The target is a DUF4249 domain-containing protein from Putridiphycobacter roseus: MKYFTLIFCIILLLASCEKNNVKEYTADFQDQFRTYIEVNYQQESNSTRVLVLFSHPIYFYSSLKLPSNSYIKVNGIDLIEYEYGYSNDFVGKPICNIEFKDTDGTVYKNVLVPPDTAYFIDFPDTVFSVGDFTFQVNTPNLDSNERTGICQSCDLYERDFKPLIDSLYSLEDLDIHQQTNNYLLLYLYKTHLKPKLPAGGGSIIYNYIVPKTFYVE

The starting design is an 88-residue minibinder: GRVVVEAQLEVRDGKIHYELDFRIEGLDRPPSPEKEARIEELRAKLERSLDRLFERYKPPEDEDELSHGVVRRLHDFIVAVHEVLKSS

Here is the predicted structure of the unmutated complex.
Amino acid sequence: MKYFTLIFCIILLLASCEKNNVKEYTADFQDQFRTYIEVNYQQESNSTRVLVLFSHPIYFYSSLKLPSNSYIKVNGIDLIEYEYGYSNDFVGKPICNIEFKDTDGTVYKNVLVPPDTAYFIDFPDTVFSVGDFTFQVNTPNLDSNERTGICQSCDLYERDFKPLIDSLYSLEDLDIHQQTNNYLLLYLYKTHLKPKLPAGGGSIIYNYIVPKTFYVE
Amino acid sequence: GRVVVEAQLEVRDGKIHYELDFRIEGLDRPPSPEKEARIEELRAKLERSLDRLFERYKPPEDEDELSHGVVRRLHDFIVAVHEVLKSS
Repeated sequence: MKYFTLIFCIILLLASCEKNNVKEYTADFQDQFRTYIEVNYQQESNSTRVLVLFSHPIYFYSSLKLPSNSYIKVNGIDLIEYEYGYSNDFVGKPICNIEFKDTDGTVYKNVLVPPDTAYFIDFPDTVFSVGDFTFQVNTPNLDSNERTGICQSCDLYERDFKPLIDSLYSLEDLDIHQQTNNYLLLYLYKTHLKPKLPAGGGSIIYNYIVPKTFYVE
Repeated sequence: GRVVVEAQLEVRDGKIHYELDFRIEGLDRPPSPEKEARIEELRAKLERSLDRLFERYKPPEDEDELSHGVVRRLHDFIVAVHEVLKSS
């Protein structure tokens, strides 16, 4: 059995701020459109953002909209449509009961439970020497659907640093600035197994995001 | 105006290769040099993020997860470029 390894050209068209949007709907691609769901917990603000992107089956873009006889809800609350998808913010890290009603009346239900906490182990608020400083993170017993990593910016996907061994990291591999505060993000990424989605497929993921702010002399 | 991102992705020898073609169409006037610089920084961030995503991917595993990562990164890029174009 072989997977197809060829990924086709992606063409994304974005209307500018003053341009009207030509909407395409999930109903136009019934049983073919892709469904991507992200649950992002930010420990710093103690908030969960749920983002849903309905994508064209061939072109990897996220601008398909739900027709009026369809809905996407989390814990009974409709997600809010915006130009590129559906989202809402929730206080804390609730268990997320995600309910998607497709245009044919089929209801897809997924339950996302927040993963166990990841954290920085004994990481001080002040670091005096970058060159010999190492730190550890707690990511006990990762399942095959779980990953962890460290990023330096709010652009979580920009950089993912490799540990020295296991979960031990060095500041020397990072872009650290002296005489100021520095910022790291520890994330735990979990793919929801056996997602209940329409035939076009897609994925559901959970991100658990833990910030660390520290001053470097 | 509108932002057009064209991406071609293929897998060769178990590795993902891609090319991005990015342009802005339909503007009454070109973006200022400051906005162009900010947009180019966003493009560079997108490329680094995609490089990292593809480095982690081990085919033939979970193509749905990979496509999710690509779609989200393109989404974030487009949103950010739109915000730059709207700013004063």

The site centres on target strands carrying Tyr36, Glu38, Leu51, Leu53, Arg147, Ser203 and Ile205, bordered by loops bearing Phe60, Tyr84 and Tyr157. The binder's second helix lies across this surface, its first helix meets the target around Glu158, and its first strand pairs with the target's hydrophobic N-terminal segment.

All structures here are computed, and the effect of each replacement is inferred from a model's assessment of the interface, not measured. Each variant is made from the parent, the best design so far, and compared with it.

Q: What happens with Val11 to Glu and Asp21 to Arg, in the binder's first and second strands?

A: Predicted binding is essentially unchanged. Binder position 11 only grazes the target, at Thr5 before and Phe4 after, and position 21 has no stable contact in either form. The new charges probably have little to act on.

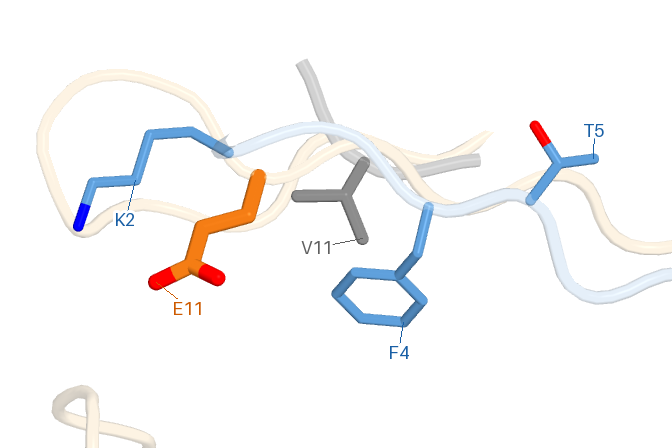
Val11 to Glu near target Lys2, Phe4 and Thr5, with the old side chain gray, the new one orange and target residues blue. These views use one predicted model apiece and draw its polar contacts as dashes; the discussion ignores those that don't recur across predictions.

Q: What does Arg52 to Ile do in the binder's first helix?

A: It is predicted to be neutral. Isoleucine rests against target Glu158 and Arg159 as arginine does, suggesting that this contact needs no positive charge.

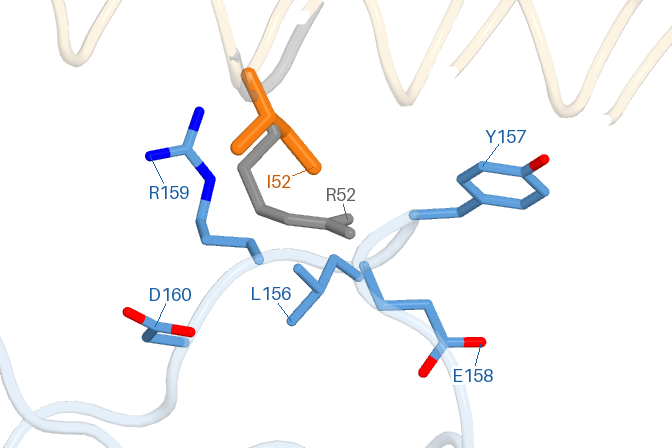
Arg52 to Ile beside target Tyr157, Glu158 and Arg159.

Q: How does Val71 to Leu, in the binder's second helix, fare?

A: Predicted affinity falls sharply. Valine sits against target Tyr36 and Phe60; leucine keeps both and also reaches Leu53. The contacts alone do not explain the loss, but the longer side chain may fit poorly where the helix lies close to two aromatic rings.

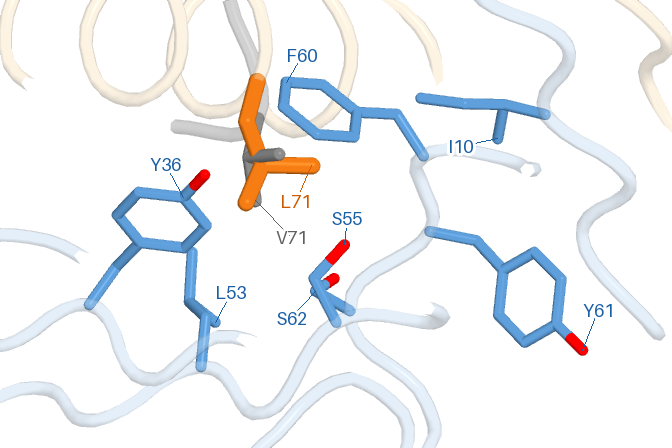
Val71 to Leu among target Tyr36, Leu53 and Phe60.

Q: What follows from His68 to Thr, a turn earlier in that helix?

A: Predicted binding is much weaker. Histidine fits against target Tyr36, Ile37, Glu38, Ser203 and Ile205, hydrogen bonding to Glu38 and Ser203. Threonine retains only a bond to Ser203 and contact with Ile205. The binder shifts, and its Glu65 loses a hydrogen bond to target Tyr189. Threonine seems too small to replace a ring that both fills space and links two polar partners.

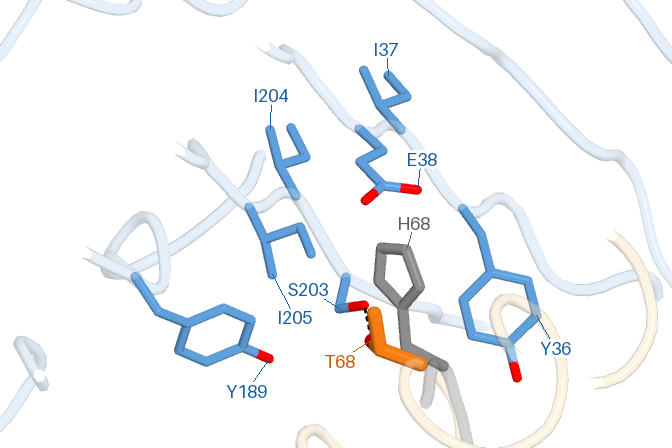
His68 to Thr with target Tyr36, Glu38, Ser203 and Ile205.

Q: What is the effect of Gly1 to Ser at the binder's N terminus?

A: Predicted affinity holds about level. Glycine's backbone hydrogen bond with target Ser16 gives way to glancing contacts from Ala15 to Glu18, so that terminal bond appears to contribute little.

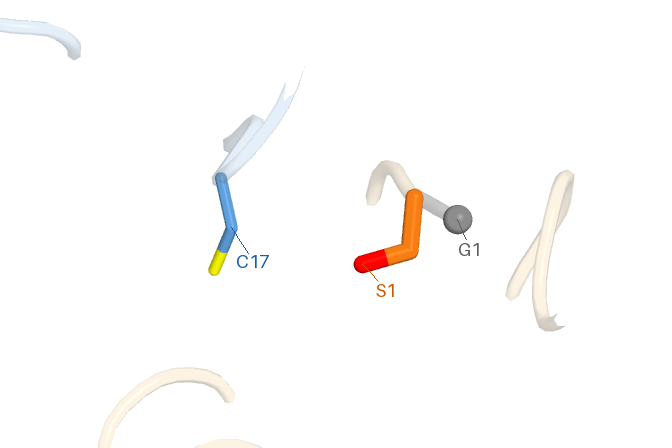
Gly1 to Ser near target Cys17, with the old binder laid onto the new pose.

Q: What about Lys45 to Arg in the binder's first helix?

A: The replacement is predicted to be neutral. Lysine's salt bridge with target Asp155 disappears, and arginine only brushes Glu158. The pose shifts, giving the binder's first strand backbone bonds to target Leu6 and Phe8. Either the bridge matters little or these gains offset it.

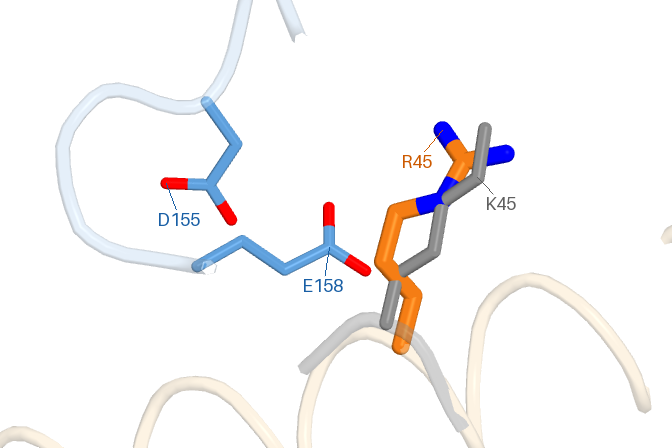
Lys45 to Arg with target Asp155 and Glu158.

Q: How do Ser49 to Met and Asp64 to Leu, in the binder's first and second helices, act together?

A: Predicted binding is reduced. Serine's hydrogen bond to the backbone of target Tyr157 is lost, and methionine lies against Asp155 instead. Leucine stays against target Gly202 but cannot keep aspartate's salt bridge with Arg34. Binder Glu65 also loses its bond to target Tyr189. Giving up these polar links is a plausible cost, though neither replacement can be singled out.

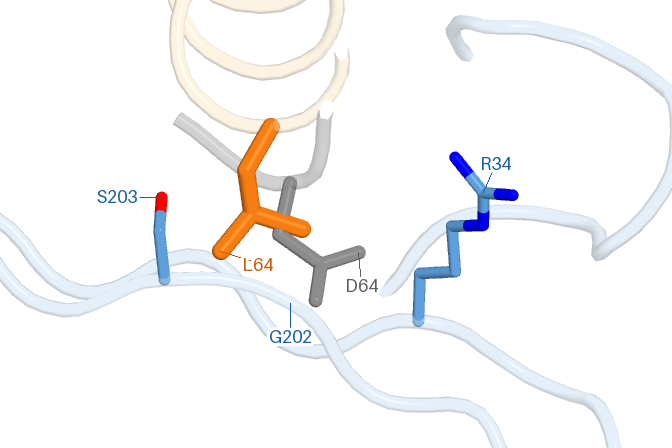
Asp64 to Leu near target Arg34, Gly202 and Ser203.

Q: What does Ile78 to Met do in the binder's second helix?

A: Predicted binding is stronger, and this variant becomes the parent. Isoleucine touches target Leu12, Leu14 and Tyr84, whereas methionine keeps only Tyr84. The pose shifts: binder Val3 leaves target Leu14 for Tyr84, binder Glu6 meets target Tyr61, and binder Arg56 is no longer close to the like charge of target Arg147. The flexible, unbranched methionine may permit a better seating of the whole binder.

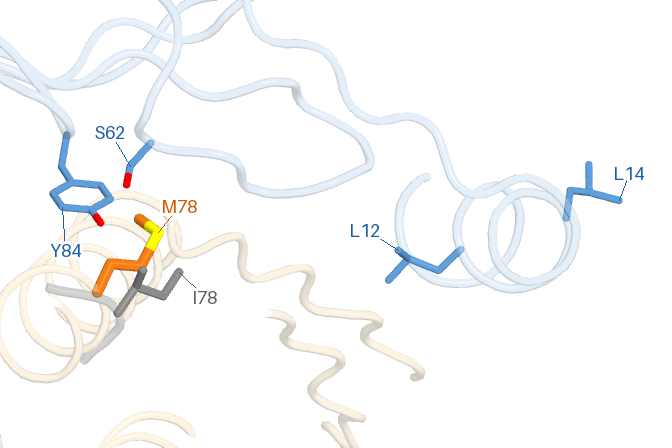
Ile78 to Met with target Leu12, Leu14, Ser62 and Tyr84.

Q: What happens with Leu42 to Phe in the binder's first helix and Pro60 to Val in the loop after it?

A: The pair is computed to be highly unfavorable. In the parent, Leu42 has no stable target contact and Pro60 touches target Lys2. The variant cannot be placed reliably on the target, so its contacts are unknown. Extra bulk or the loss of proline's rigidity might disturb the binder's own shape.

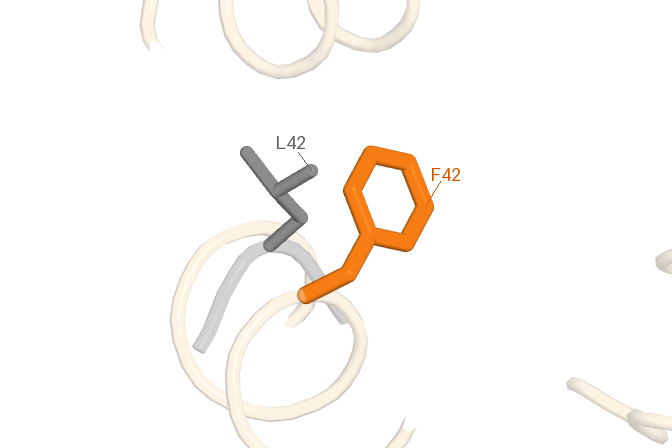
Leu42 to Phe, with the variant laid onto the parent's pose and no target residue near enough to draw.

Q: How does Glu55 to Ala, in the binder's first helix, fare?

A: Predicted binding stays about the same. Neither side chain engages the target steadily, and alanine suits a helix, which probably makes the charge easy to give up.

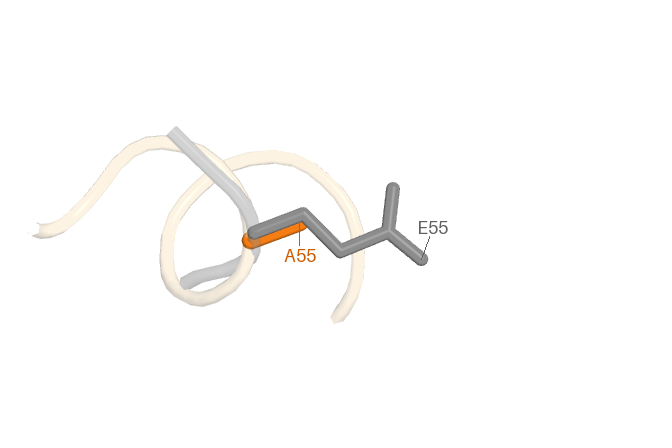
Glu55 to Ala, with no target residue near enough to draw.

Q: What follows from Val5 to Ala in the binder's first strand and Phe54 to Leu in its first helix?

A: Predicted affinity rises, and both replacements join Met78 in the parent. Binder position 5 only grazes target Phe60 and Tyr61 before and after, while position 54 makes no lasting contact. Elsewhere, binder His75 gains contact with target Leu51, and binder Val3 loses a hydrogen bond to target Tyr84. These changes offer no clear explanation; smaller side chains may adjust the binder's internal packing, but their separate effects are unknown.

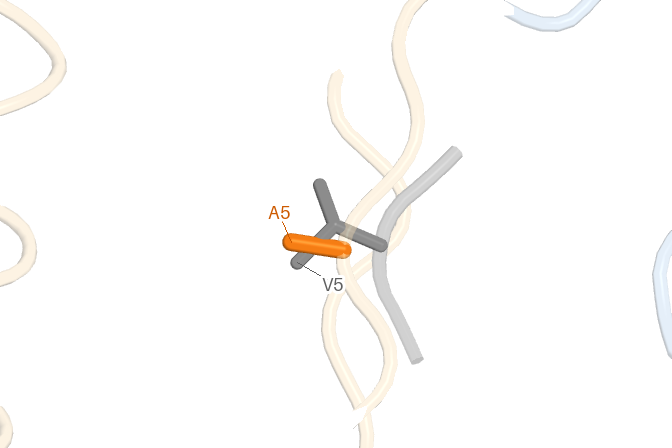
Val5 to Ala, with no target residue within drawing range.

Q: What about Glu63 to Asp and His82 to Tyr, toward opposite ends of the binder's second helix?

A: Together they are predicted to be deleterious. Binder position 63 has no steady partner either way. At position 82, tyrosine still leans on target Tyr84 but lacks histidine's hydrogen bond to it, and the bond from binder Glu65 to target Tyr189 also goes. These losses may account for the result, although the two replacements are not tested separately.

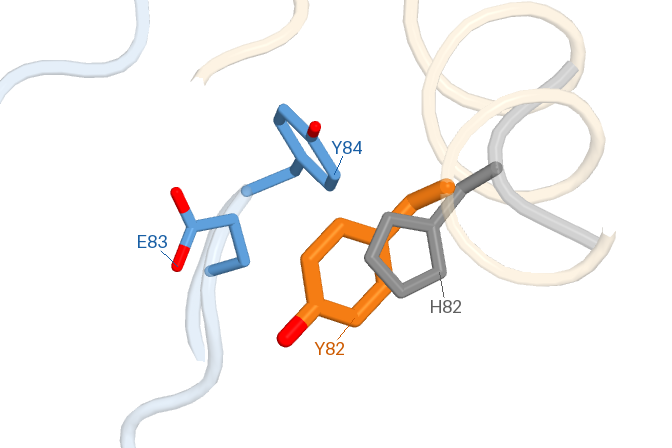
His82 to Tyr beside target Glu83 and Tyr84.

Q: What is the effect of His75 to Met in the binder's second helix?

A: Predicted binding is greatly reduced. Histidine nestles against target Leu51, Leu53 and Tyr84 and hydrogen bonds to target Tyr82. Methionine keeps only Leu53 and Tyr84. The pose shifts, and the binder's first strand loses its backbone bond to target Phe60 while gaining contacts with the target's N-terminal segment. This position seems to need a polar ring as well as bulk.

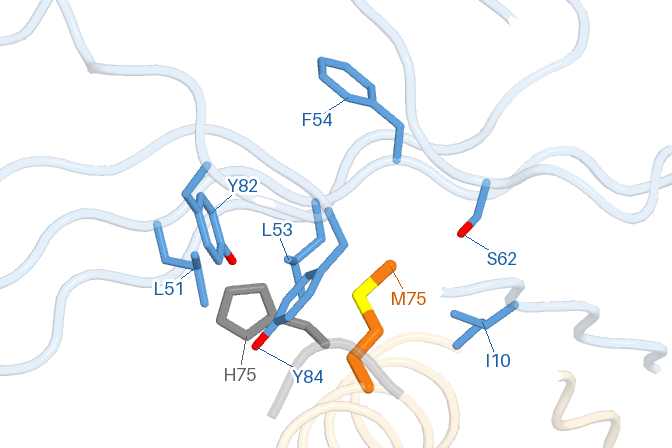
His75 to Met among target Leu51, Leu53, Tyr82 and Tyr84.

Q: What does Met78 to Arg do in the same helix?

A: Predicted affinity falls. Arginine keeps the contact with target Tyr84 and adds a hydrogen bond to Ser63, so lost contacts are no explanation. Partly shielding a charge from water may cost more than the new bond returns.

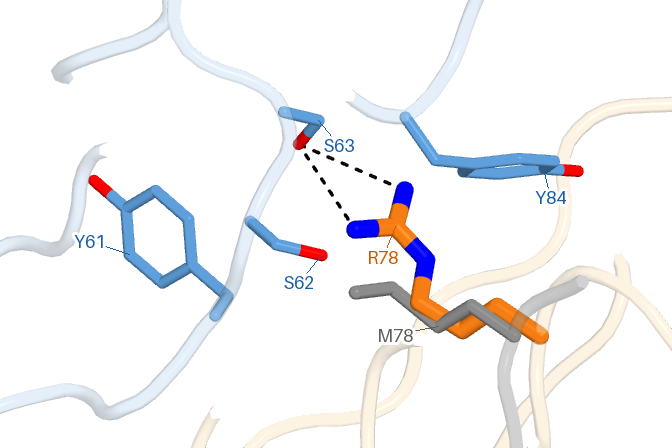
Met78 to Arg with target Ser62, Ser63 and Tyr84.

Q: How do Arg52 to Met and Arg73 to Phe, in the binder's first and second helices, act together?

A: Predicted binding is weaker. Methionine lies against target Glu158 and Arg159 where arginine only skims Glu158, and phenylalanine preserves the contact with target Tyr157. Binder Glu65, however, loses its bond to target Tyr189. Removing two positive charges near an acidic stretch may also hurt. The earlier neutral Arg52 to Ile points tentatively toward position 73, but comes from a different parent.

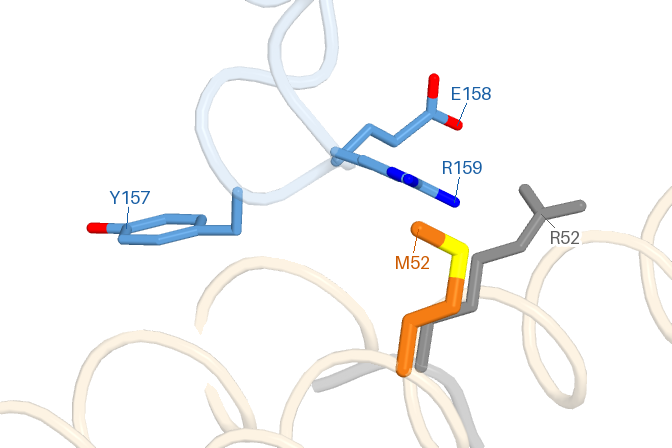
Arg52 to Met beside target Tyr157, Glu158 and Arg159.

Q: What happens with Glu6 to Ser in the binder's first strand?

A: There is little change in predicted binding. Serine touches target Tyr59 and Tyr61 just as glutamate does, so neither length nor charge appears necessary.

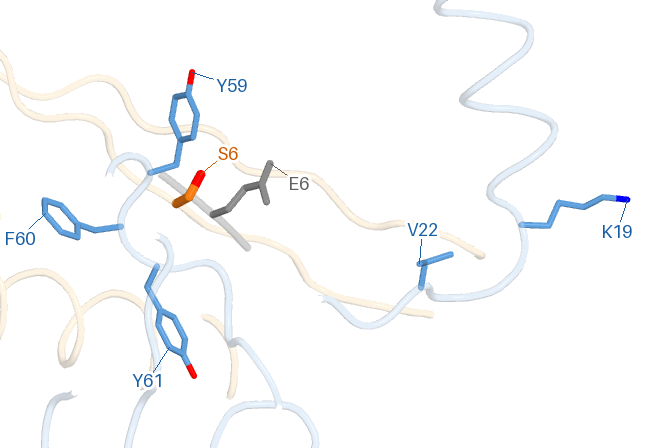
Glu6 to Ser near target Tyr59, Phe60 and Tyr61.

Q: And with Glu6 to Thr at the same position?

A: This too is predicted to be neutral. Threonine, a branched residue common in strands, keeps target Tyr59 and Tyr61 as neighbours, supporting the idea that several polar side chains serve here.

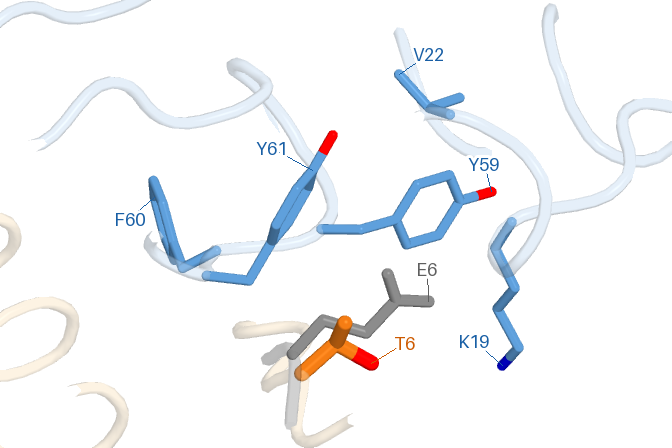
Glu6 to Thr near target Tyr59, Phe60 and Tyr61.

Q: How does Glu10 to Lys, further along that strand, fare?

A: Predicted affinity is about unchanged. Neither residue holds a contact with the target, which is probably why reversing the charge is tolerated.

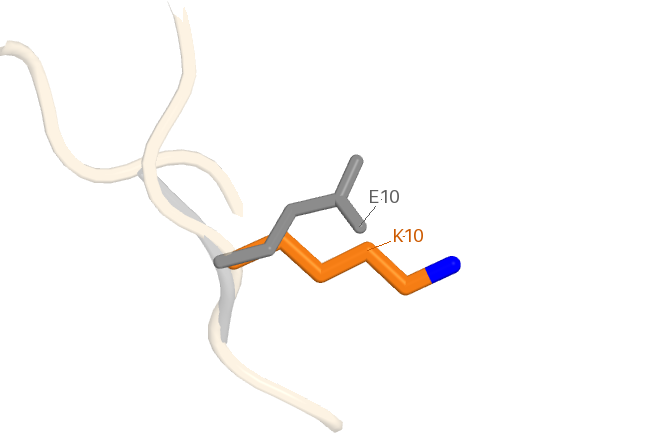
Glu10 to Lys, with the old binder laid onto the new pose and no target residue near enough to draw.

The best design carries Val5 to Ala, Phe54 to Leu and Ile78 to Met, and its predicted binding is much stronger than that of the start, with a confidently modelled interface: GRVVAEAQLEVRDGKIHYELDFRIEGLDRPPSPEKEARIEELRAKLERSLDRLLERYKPPEDEDELSHGVVRRLHDFMVAVHEVLKSS

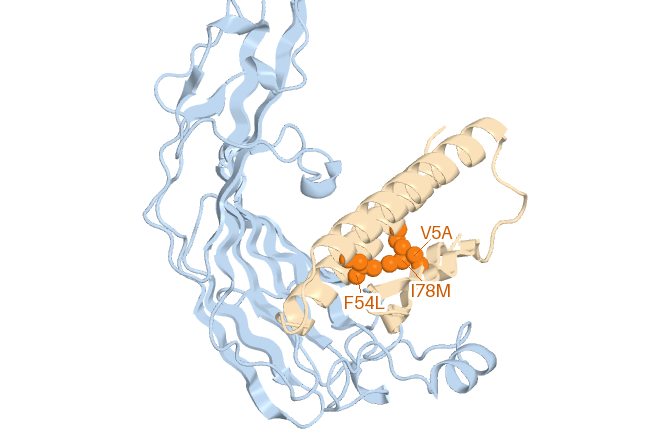
The whole final complex, with the target pale blue, the binder pale orange and the side chains that differ from the start as orange spheres.

The predictions favor a binder whose second helix carries the interface. They favor histidine at binder position 68, bonding to target Glu38 and Ser203, and at position 75, bonding to target Tyr82 beside Leu51 and Leu53. Between these, compact binder Val71 suits target Tyr36 and Phe60. Against target Tyr84, binder position 78 does better with methionine than with isoleucine or arginine, and binder His82 adds a hydrogen bond.

Charged partners complete the modelled helix contact: binder Arg72 pairs with target Glu38, and binder Glu65 with target Arg147, Tyr189 and Thr191. Loss of the Tyr189 bond repeatedly accompanies weaker predicted binding, although Glu65 itself is never replaced. Alongside the helix, the binder's first strand lies against target Tyr59 to Tyr61, with a backbone bond from binder Ala7 to target Phe60.

The smaller Ala5 and Leu54 are favored as a pair, while binder positions 6, 10 and 55 tolerate the replacements tried. The predictions argue against threonine at 68, methionine at 75, lengthening Val71 to leucine and placing a positive charge at 78, and they suggest caution in trading the binder's polar contacts for purely hydrophobic ones.